Substitutions in a minibinder against a Micromonospora EspG family protein

The starting design is an 86-residue helical minibinder that lies against an EspG family protein from Micromonospora, mainly through its first helix. All structures and binding outcomes here come from computer prediction, and none has been measured in an experiment.

Target sequence: MSGWVDVYQRADGRIYVSSHSRVVNGPLVVNGWCRVVAPEATDGEVGSLVQEGLRVGEEPMRGISAEDVKELLRPLLKLAGVRSFAALARGTRAVGVERDESGSYVIVSTENRGVRTGFLFTDEKVTVPANSAVEEVGRAVRRGLGDSSIVATADQR

Starting binder sequence: KNKHFYIFFMNYLVDFFDELDDEQVETLMKIVDVLSKSENPNDEKTQKELVEILSKVKDKKKIKKIIKILKRYGIDVTPFEELLNQ

Predicted structure:
């Protein structure tokens, strides 16, 4: 089962990478692995974190309770200095990253519609072949973040 | 409609877990899993699966709270509302 990575760029420009695993007979859920880099991080640094997050996410999880999900999300919230995912999402650009059946990276842009609607994936995606240099993965993630949007509404405040 | 939509949705749901018991959270996780795999949440197969999941929750107050959460995040709750009218 392919893993999944969310990449968030917050208003200060910091980039957060969060790994997700499939729960057996269940949905994709954060698995607790997350990292942050400065806005000026290289494409190679970003790409390396995405690759590692996808690798960590390949292992499915079993027997996950509500308390487990809360504990697995807490590292991301702590890293970002917020108390809830809704607070993390406010004013944030996001992309999702997965590997397809050929091993290529698929980076999908989002539109952030505020806390009541959340992130909606758009039709804009970037595909990076499996054998590409790590810098190409990071460049594609930054391209996807640039293609992502934040709808200016009261919900963003 | 987009299968990837529900990935972020689980993270938003964590904010509500303190208000819910284990049965409600397990039910929500099953609902999210079904919706994440469905091409059309309104098709007969998907609706039957969701009704089956909710029908195992006997307390109407528990069902109503689950539906409120789903509605808050823009999920079409029409398939579930018949259970509340029983």
């Amino acid at each position: 089962m392919s893993g999944w990575v969310d990449v968030y760029q917050r208003a200060d420009g910091r980039i957060y990478v969060s790994s997700h695993s499939r729960v057996v007979n269940g949905p994709l859920v954060v698995n607790g692995w997350c990292r942050v880099v400065a806005p000026e991080a290289t494409d190679g640094e970003v790409g390396s974190l995405v690759q590692e997050g996808l690798r960590v996410g390949e292992e499915p999880m079993r027997g996950i309770s509500a308390e487990d999900v809360k504990e697995l999300l807490r590292p991301l919230l702590k890293l970002a200095g917020v108390r809830s995912f809704a607070a993390l999402a406010r004013g944030t650009r996001a992309v999702g990253v997965e590997r397809d059946e050929s091993g290529s990276y698929v980076i999908v842009s989002t539109e952030n519609r505020g806390v009541r609607t959340g992130f909606l994936f758009t039709d804009e995606k970037v595909t990076v072949p499996a054998n590409s240099a790590v810098e190409e993965v990071g460049r594609a993630v930054r391209r996807g973040l640039g293609d992502s949007s934040i709808v200016a509404t009261a919900d963003q405040r | 409609k987009n299968k990837h939509f529900y990935i972020f949705f689980m993270n938003y749901l964590v904010d509500f877990f303190d208000e819910l018991d284990d049965e409600q959270v397990e039910t929500l996780m099953k609902i999210v899993d079904v919706l994440s795999k469905s091409e059309n949440p309104n098709d007969e197969k998907t609706q039957k699966e969701l009704v089956e999941i909710l029908s195992k929750v006997k307390d109407k107050k528990k069902i109503k709270k689950i539906i409120k959460i789903l509605k808050r995040y823009g999920i079409d709750v029409t398939p579930f509302e018949e259970l509340l009218n029983q």

In the first helix, binder I7 and F8 rest on the target's strands, while V14 and F17 meet a helical stretch around target K70, which forms a salt bridge with binder D18. The second helix touches target P27 and A66. Each step makes one binder substitution in the best design so far and is compared with that design.

Step 1. I7M replaces a first-helix isoleucine that lies against target W4 and L28. Predicted binding is unchanged. Methionine keeps both partners and also reaches target F121, so this hydrophobic patch seems to accept a branched or a flexible side chain. The starting design is kept.

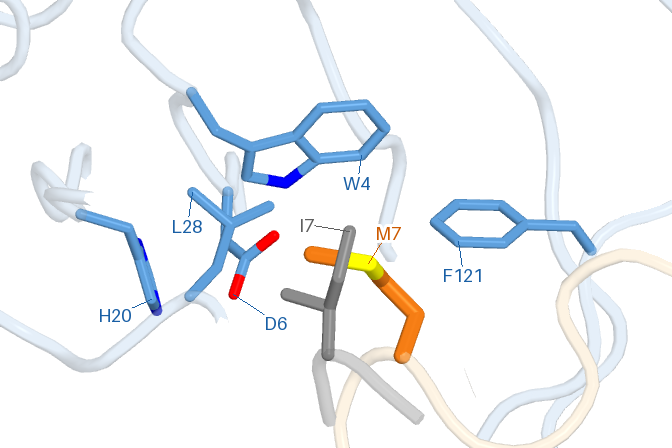
I7M beside target W4, L28 and F121, with the old side chain in gray, the new one in orange and target residues in blue. Throughout, dashed lines are the polar contacts of just the one model drawn; only those that persist from model to model count as bonds in the text.

Step 2. F8Y adds a hydroxyl to the first-helix ring that sits among target D6, Y8, A94, T110, F119 and F121. The predicted effect is neutral, and F8 stays. Tyrosine hydrogen-bonds to target D6 and adds contact with F85, while binder M10 leaves target P27. The new bond may only repay the cost of taking the hydroxyl out of water.

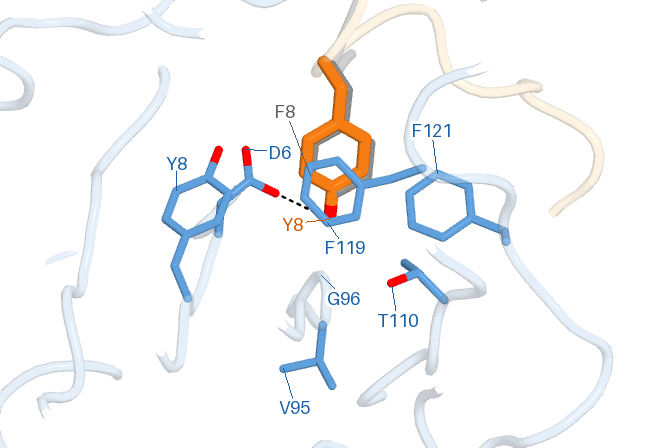
F8Y with target D6, Y8, F119 and F121.

Step 3. F5E puts an acid in place of the first-helix phenylalanine touching target L120. The substitution is predicted to be tolerated, without gain, and is not kept. Glutamate still meets L120, and binder Y12 picks up target A89. An aromatic ring appears unnecessary here.

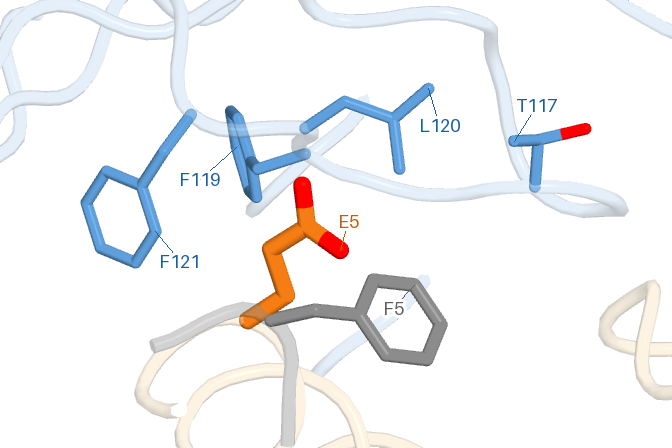
F5E near target F119, L120 and F121.

Step 4. F8W enlarges the ring in the pocket around target D6, Y8 and F119. There is no predicted gain or loss. Tryptophan hydrogen-bonds to target D6 and Y8 and touches F85 and V95, but no longer A94. The pocket evidently has room, though filling it further brings no advantage, and F8 remains.

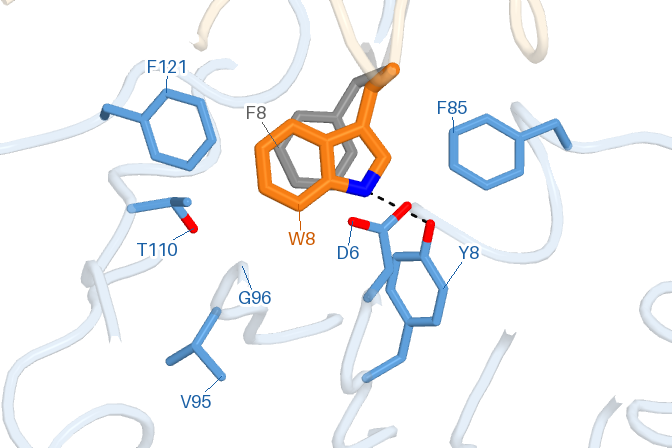
F8W among target D6, Y8, F85 and V95.

Step 5. N2Y alters a loop residue near the binder's N-terminus that only grazes target F121. Predicted binding stays level. Tyrosine settles against F121, but a contact made from a probably mobile chain end may be worth little. The substitution is dropped.

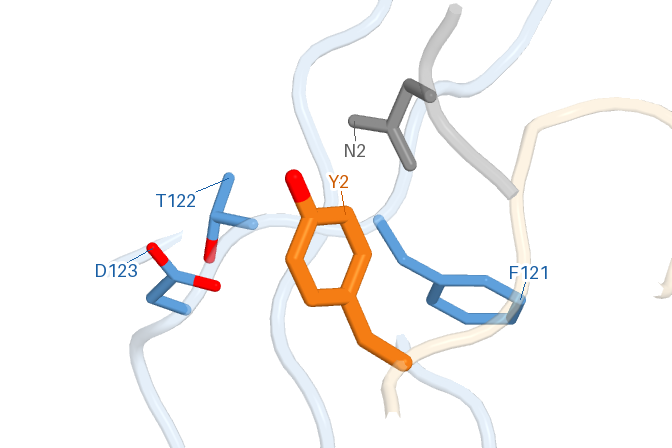
N2Y near target F121 and D123, with the old binder superimposed on the new pose.

Step 6. F8Q exchanges the ring lying between target Y8, T110, F119 and F121 for a polar amide. This is predicted to be tolerated, with no benefit, so F8 is retained. Glutamine hydrogen-bonds to target D6 and touches F85 and F119, giving up the ring's other contacts. Binder F5 gains target G118, and M10 loses target P27. The polar bond may offset the lost packing.

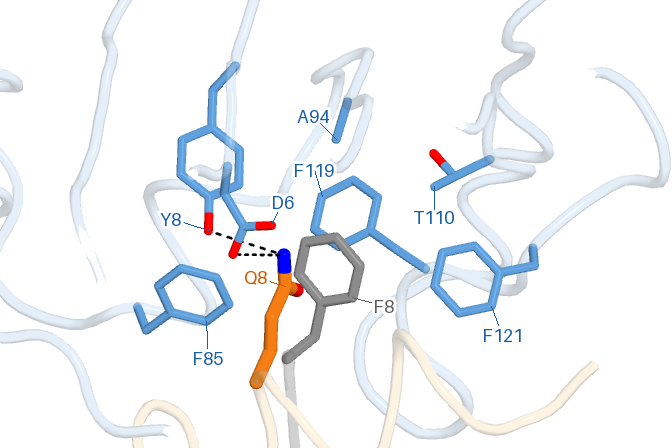
F8Q with target D6, F85 and F119.

Step 7. F8L tries a smaller, aliphatic side chain in the same pocket of target strands. Predicted binding is neither stronger nor weaker. Leucine keeps target D6, Y8, F119 and F121 but loses A94 and T110, while binder N11 bonds to target Y8 and binder Y12 reaches target A89. Together, the variants suggest a pocket that is permissive about size and polarity. F8 stays.

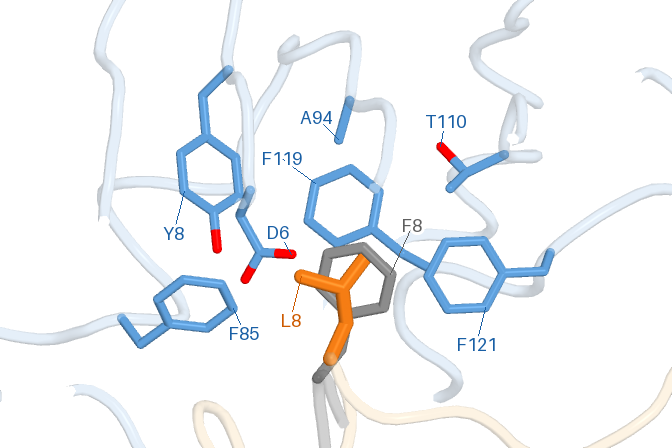
F8L among target D6, Y8, F119 and F121.

Step 8. F5L swaps the ring against target L120 for leucine. The predicted effect is negligible, and F5 is kept. Leucine merely brushes target F119, L120 and F121, and binder M10 loses target P27. As with glutamate, the result implies that position 5 contributes little.

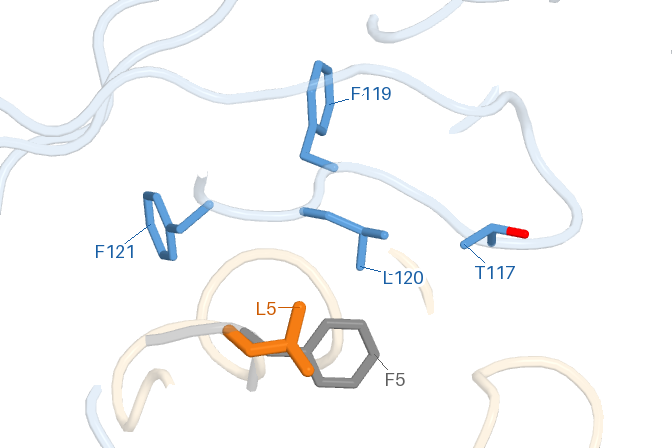
F5L beside target F119, L120 and F121.

Step 9. D15V replaces a first-helix aspartate in faint contact with target S84, F85 and A86. The result is a large predicted loss, and D15 is retained. The variant cannot be placed reliably on the target, so its contacts offer no explanation. One possibility is that aspartate suits the backbone amides at the start of the target helix bearing F85, whereas a valine side chain cannot accept hydrogen bonds.

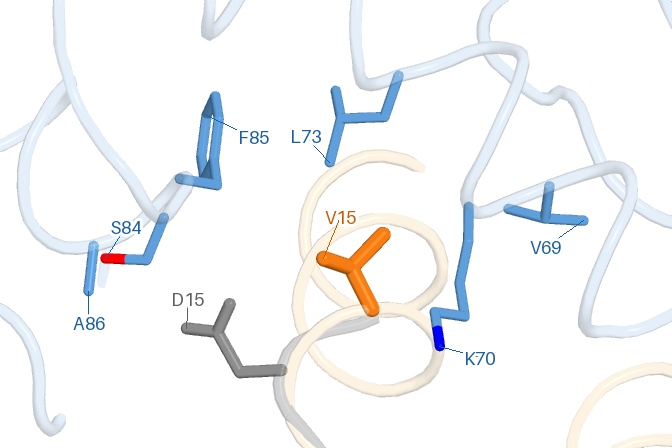
D15V near target S84, F85 and A86, with the variant superimposed on the earlier design's pose.

Step 10. R72K changes a fourth-helix arginine that just reaches target R116. Predicted binding is unchanged. Lysine is equally peripheral and carries the same charge, which probably accounts for the result, although binder M29 gains target I64. The starting design remains the best design so far.

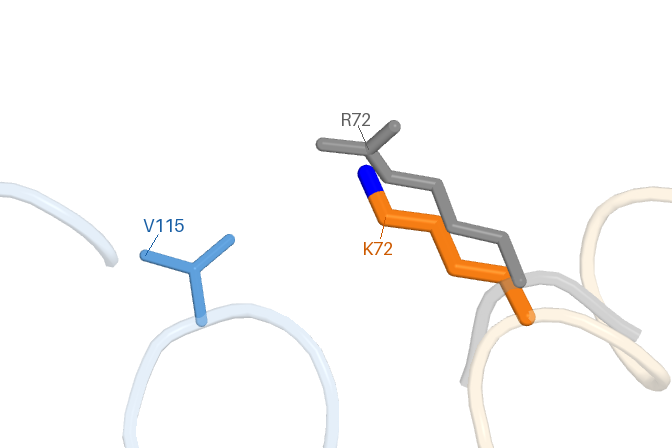
R72K near target V115.

Step 11. V14T substitutes a hydroxyl for one methyl of the first-helix valine resting on target K70 and L73. Predicted binding is much stronger, and this becomes the best design so far. Threonine keeps both contacts and adds target V69. Elsewhere, binder H4 meets target L28, and binder Y6 lies against target P27 and hydrogen-bonds to the L28 backbone. Binder M10 loses target P27, and Y12 leaves target A86 and G118. The gain may come from this reseating of the helix, though the contacts do not show why threonine prompts it.

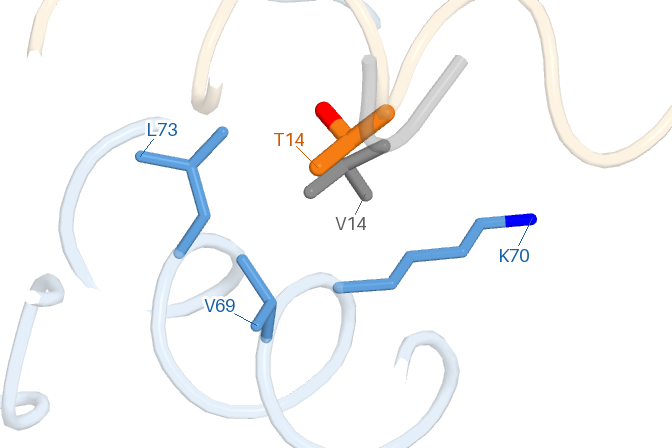
V14T against target V69, K70 and L73.

Step 12. R72Q removes the charge from an arginine that now lies close to the like-charged target R116 and makes a backbone hydrogen bond with T117. The predicted effect is neutral. Glutamine only skims both residues, so relief of repulsion may cancel the lost bond, or neither may matter much. R72 stays.

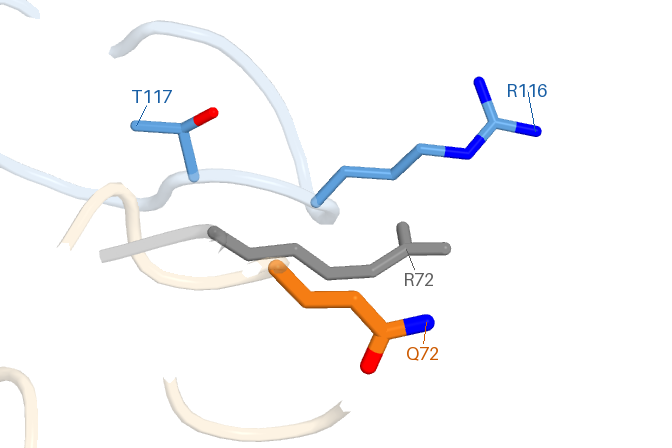
R72Q beside target R116 and T117.

Step 13. N11L replaces a first-helix asparagine lying against target L73 and F85. Predicted binding is improved, and the design carrying V14T and N11L becomes the best design so far. Leucine holds both partners and adds target V30. Binder M10 regains target P27, while F8 loses target A94 and T14 loses target V69 and K70. A nonpolar side chain probably suits this hydrophobic patch better than an amide, which must shed water to enter it.

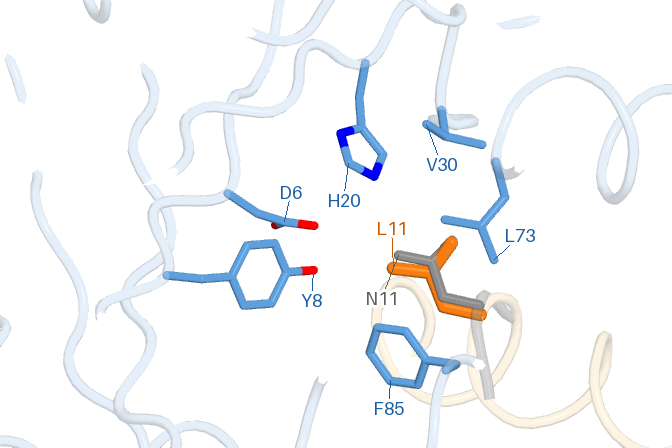
N11L among target V30, L73 and F85.

Step 14. H4Y changes the loop histidine that now touches target W4 and L28 and hydrogen-bonds to E98. It is predicted to be tolerated but no better, and H4 is kept. Tyrosine preserves these interactions and also leans on E98, though binder I7 loses target H20. Either ring can apparently combine packing with hydrogen-bond donation.

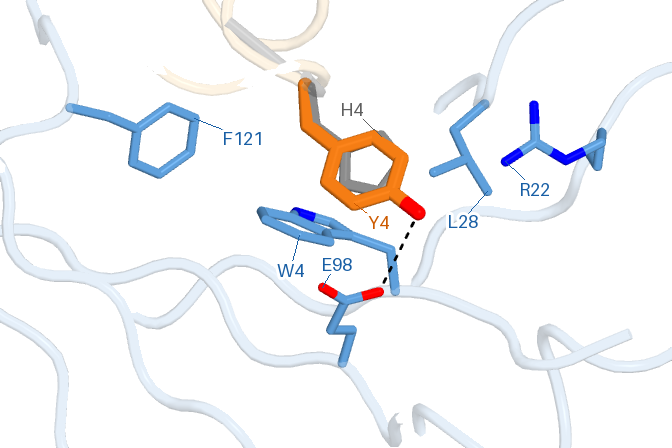
H4Y with target W4, L28 and E98.

Step 15. H4L puts an aliphatic side chain at the same site beside target W4, L28 and E98. The predicted effect is strongly negative, so H4 stays. Leucine touches target W4 and F121 but loses L28 and the bond to E98, and binder N2 comes away from F121. The contrast with tyrosine suggests that a ring able to donate a hydrogen bond matters here, although shape and bonding are not separated.

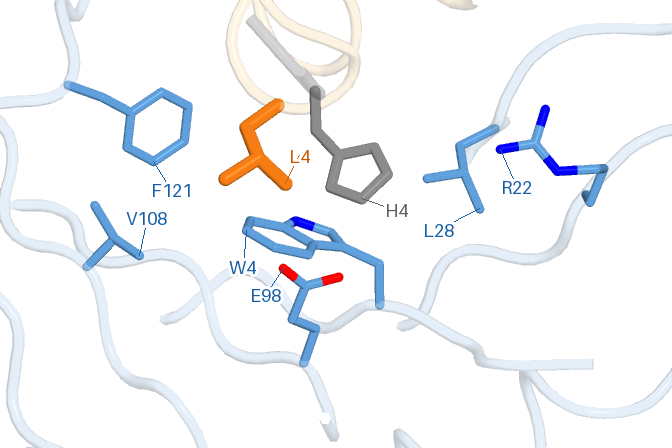
H4L near target W4, L28, E98 and F121.

Step 16. R72K is tried on the current design, where the arginine sits near target R116 and has its backbone bond with T117. Once more, there is no predicted change. Lysine makes only glancing contact with the pair. Since glutamine behaves alike, neither the charge nor the bond seems important, and R72 remains.

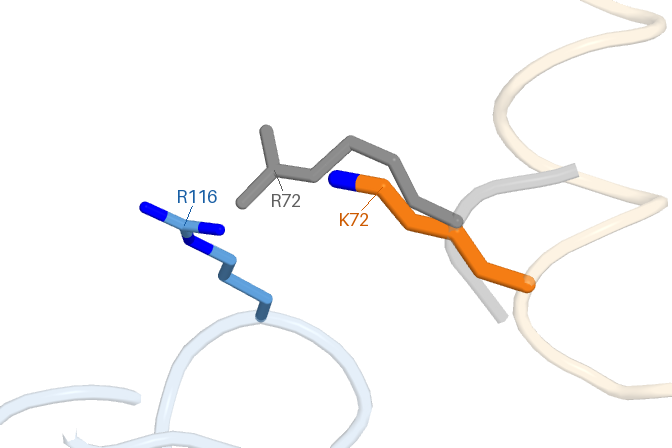
R72K next to target R116.

Step 17. D33Y replaces a second-helix aspartate that by now is only loosely in touch with target N25, G26 and P27. Predicted binding holds steady. The tyrosine lies over G26 and P27, but this contact is probably too shallow to help. D33 is kept.

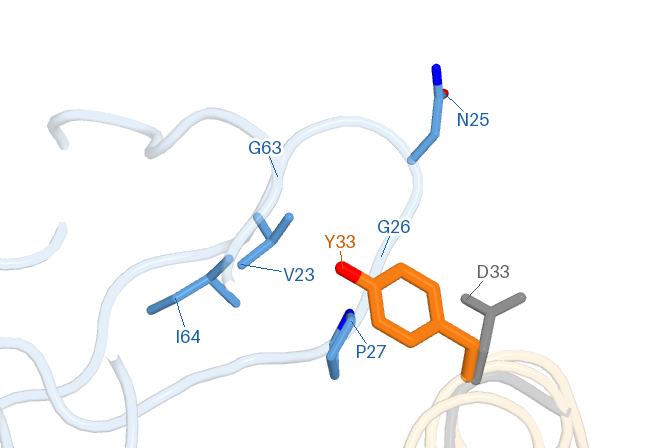
D33Y over target N25, G26 and P27.

Step 18. Y12A truncates a first-helix tyrosine that hydrogen-bonds to the backbone of target R116 and rests against T117. The substitution is predicted to be tolerated, without gain, and is not adopted. Alanine only brushes target F85, and binder Y6, I7 and M10 lose packing with target L28, H20 and P27, respectively. The tyrosine's hold on the target loop appears dispensable.

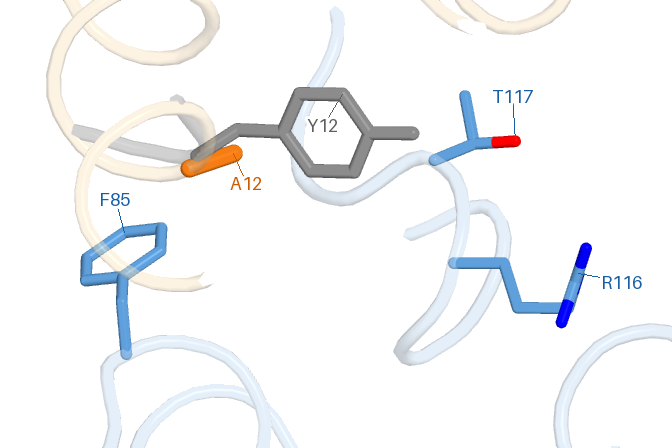
Y12A near target F85, R116 and T117.

The best design overall carries V14T and N11L. Its predicted binding is much stronger than that of the starting design, and its interface is modelled with confidence.

Final binder sequence: KNKHFYIFFMLYLTDFFDELDDEQVETLMKIVDVLSKSENPNDEKTQKELVEILSKVKDKKKIKKIIKILKRYGIDVTPFEELLNQ

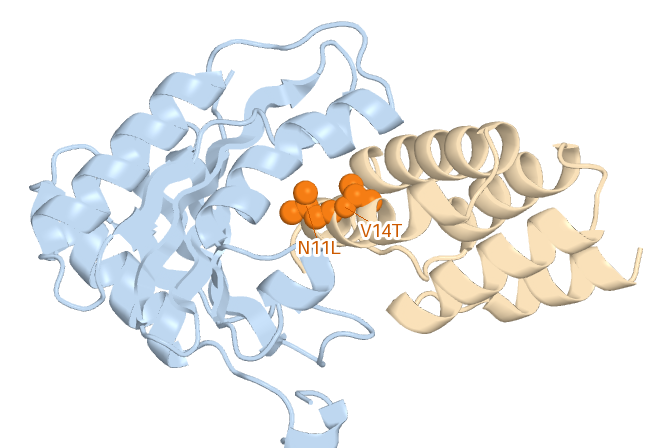
The final complex, with the target in pale blue, the binder in pale orange and the side chains that differ from the start as orange spheres.

Against this target, the predictions favor an interface carried by the binder's first helix and the loop before it. Position 4 suits a hydrogen-bonding ring, histidine or tyrosine, between target W4, L28 and E98. Position 11 suits leucine against target V30, L73 and F85, and position 14 does much better with threonine than valine beside L73. Position 15 favors aspartate, which in the final model hydrogen-bonds to the backbone of target F85 and A86.

Binder I7 and F8 cover the target's strands, where position 7 accepts either hydrophobic residue tried and position 8 accepts aromatic, aliphatic and amide side chains. Binder Y6, M10 and F17 and the salt bridge from D18 to target K70 also contribute contacts but are not tested by substitution. Changes at binder positions 2, 5, 12, 33 and 72 make little predicted difference. What the predictions argue against is trading the polar side chain at position 4 or 15 for a purely aliphatic one, as with leucine and valine, respectively.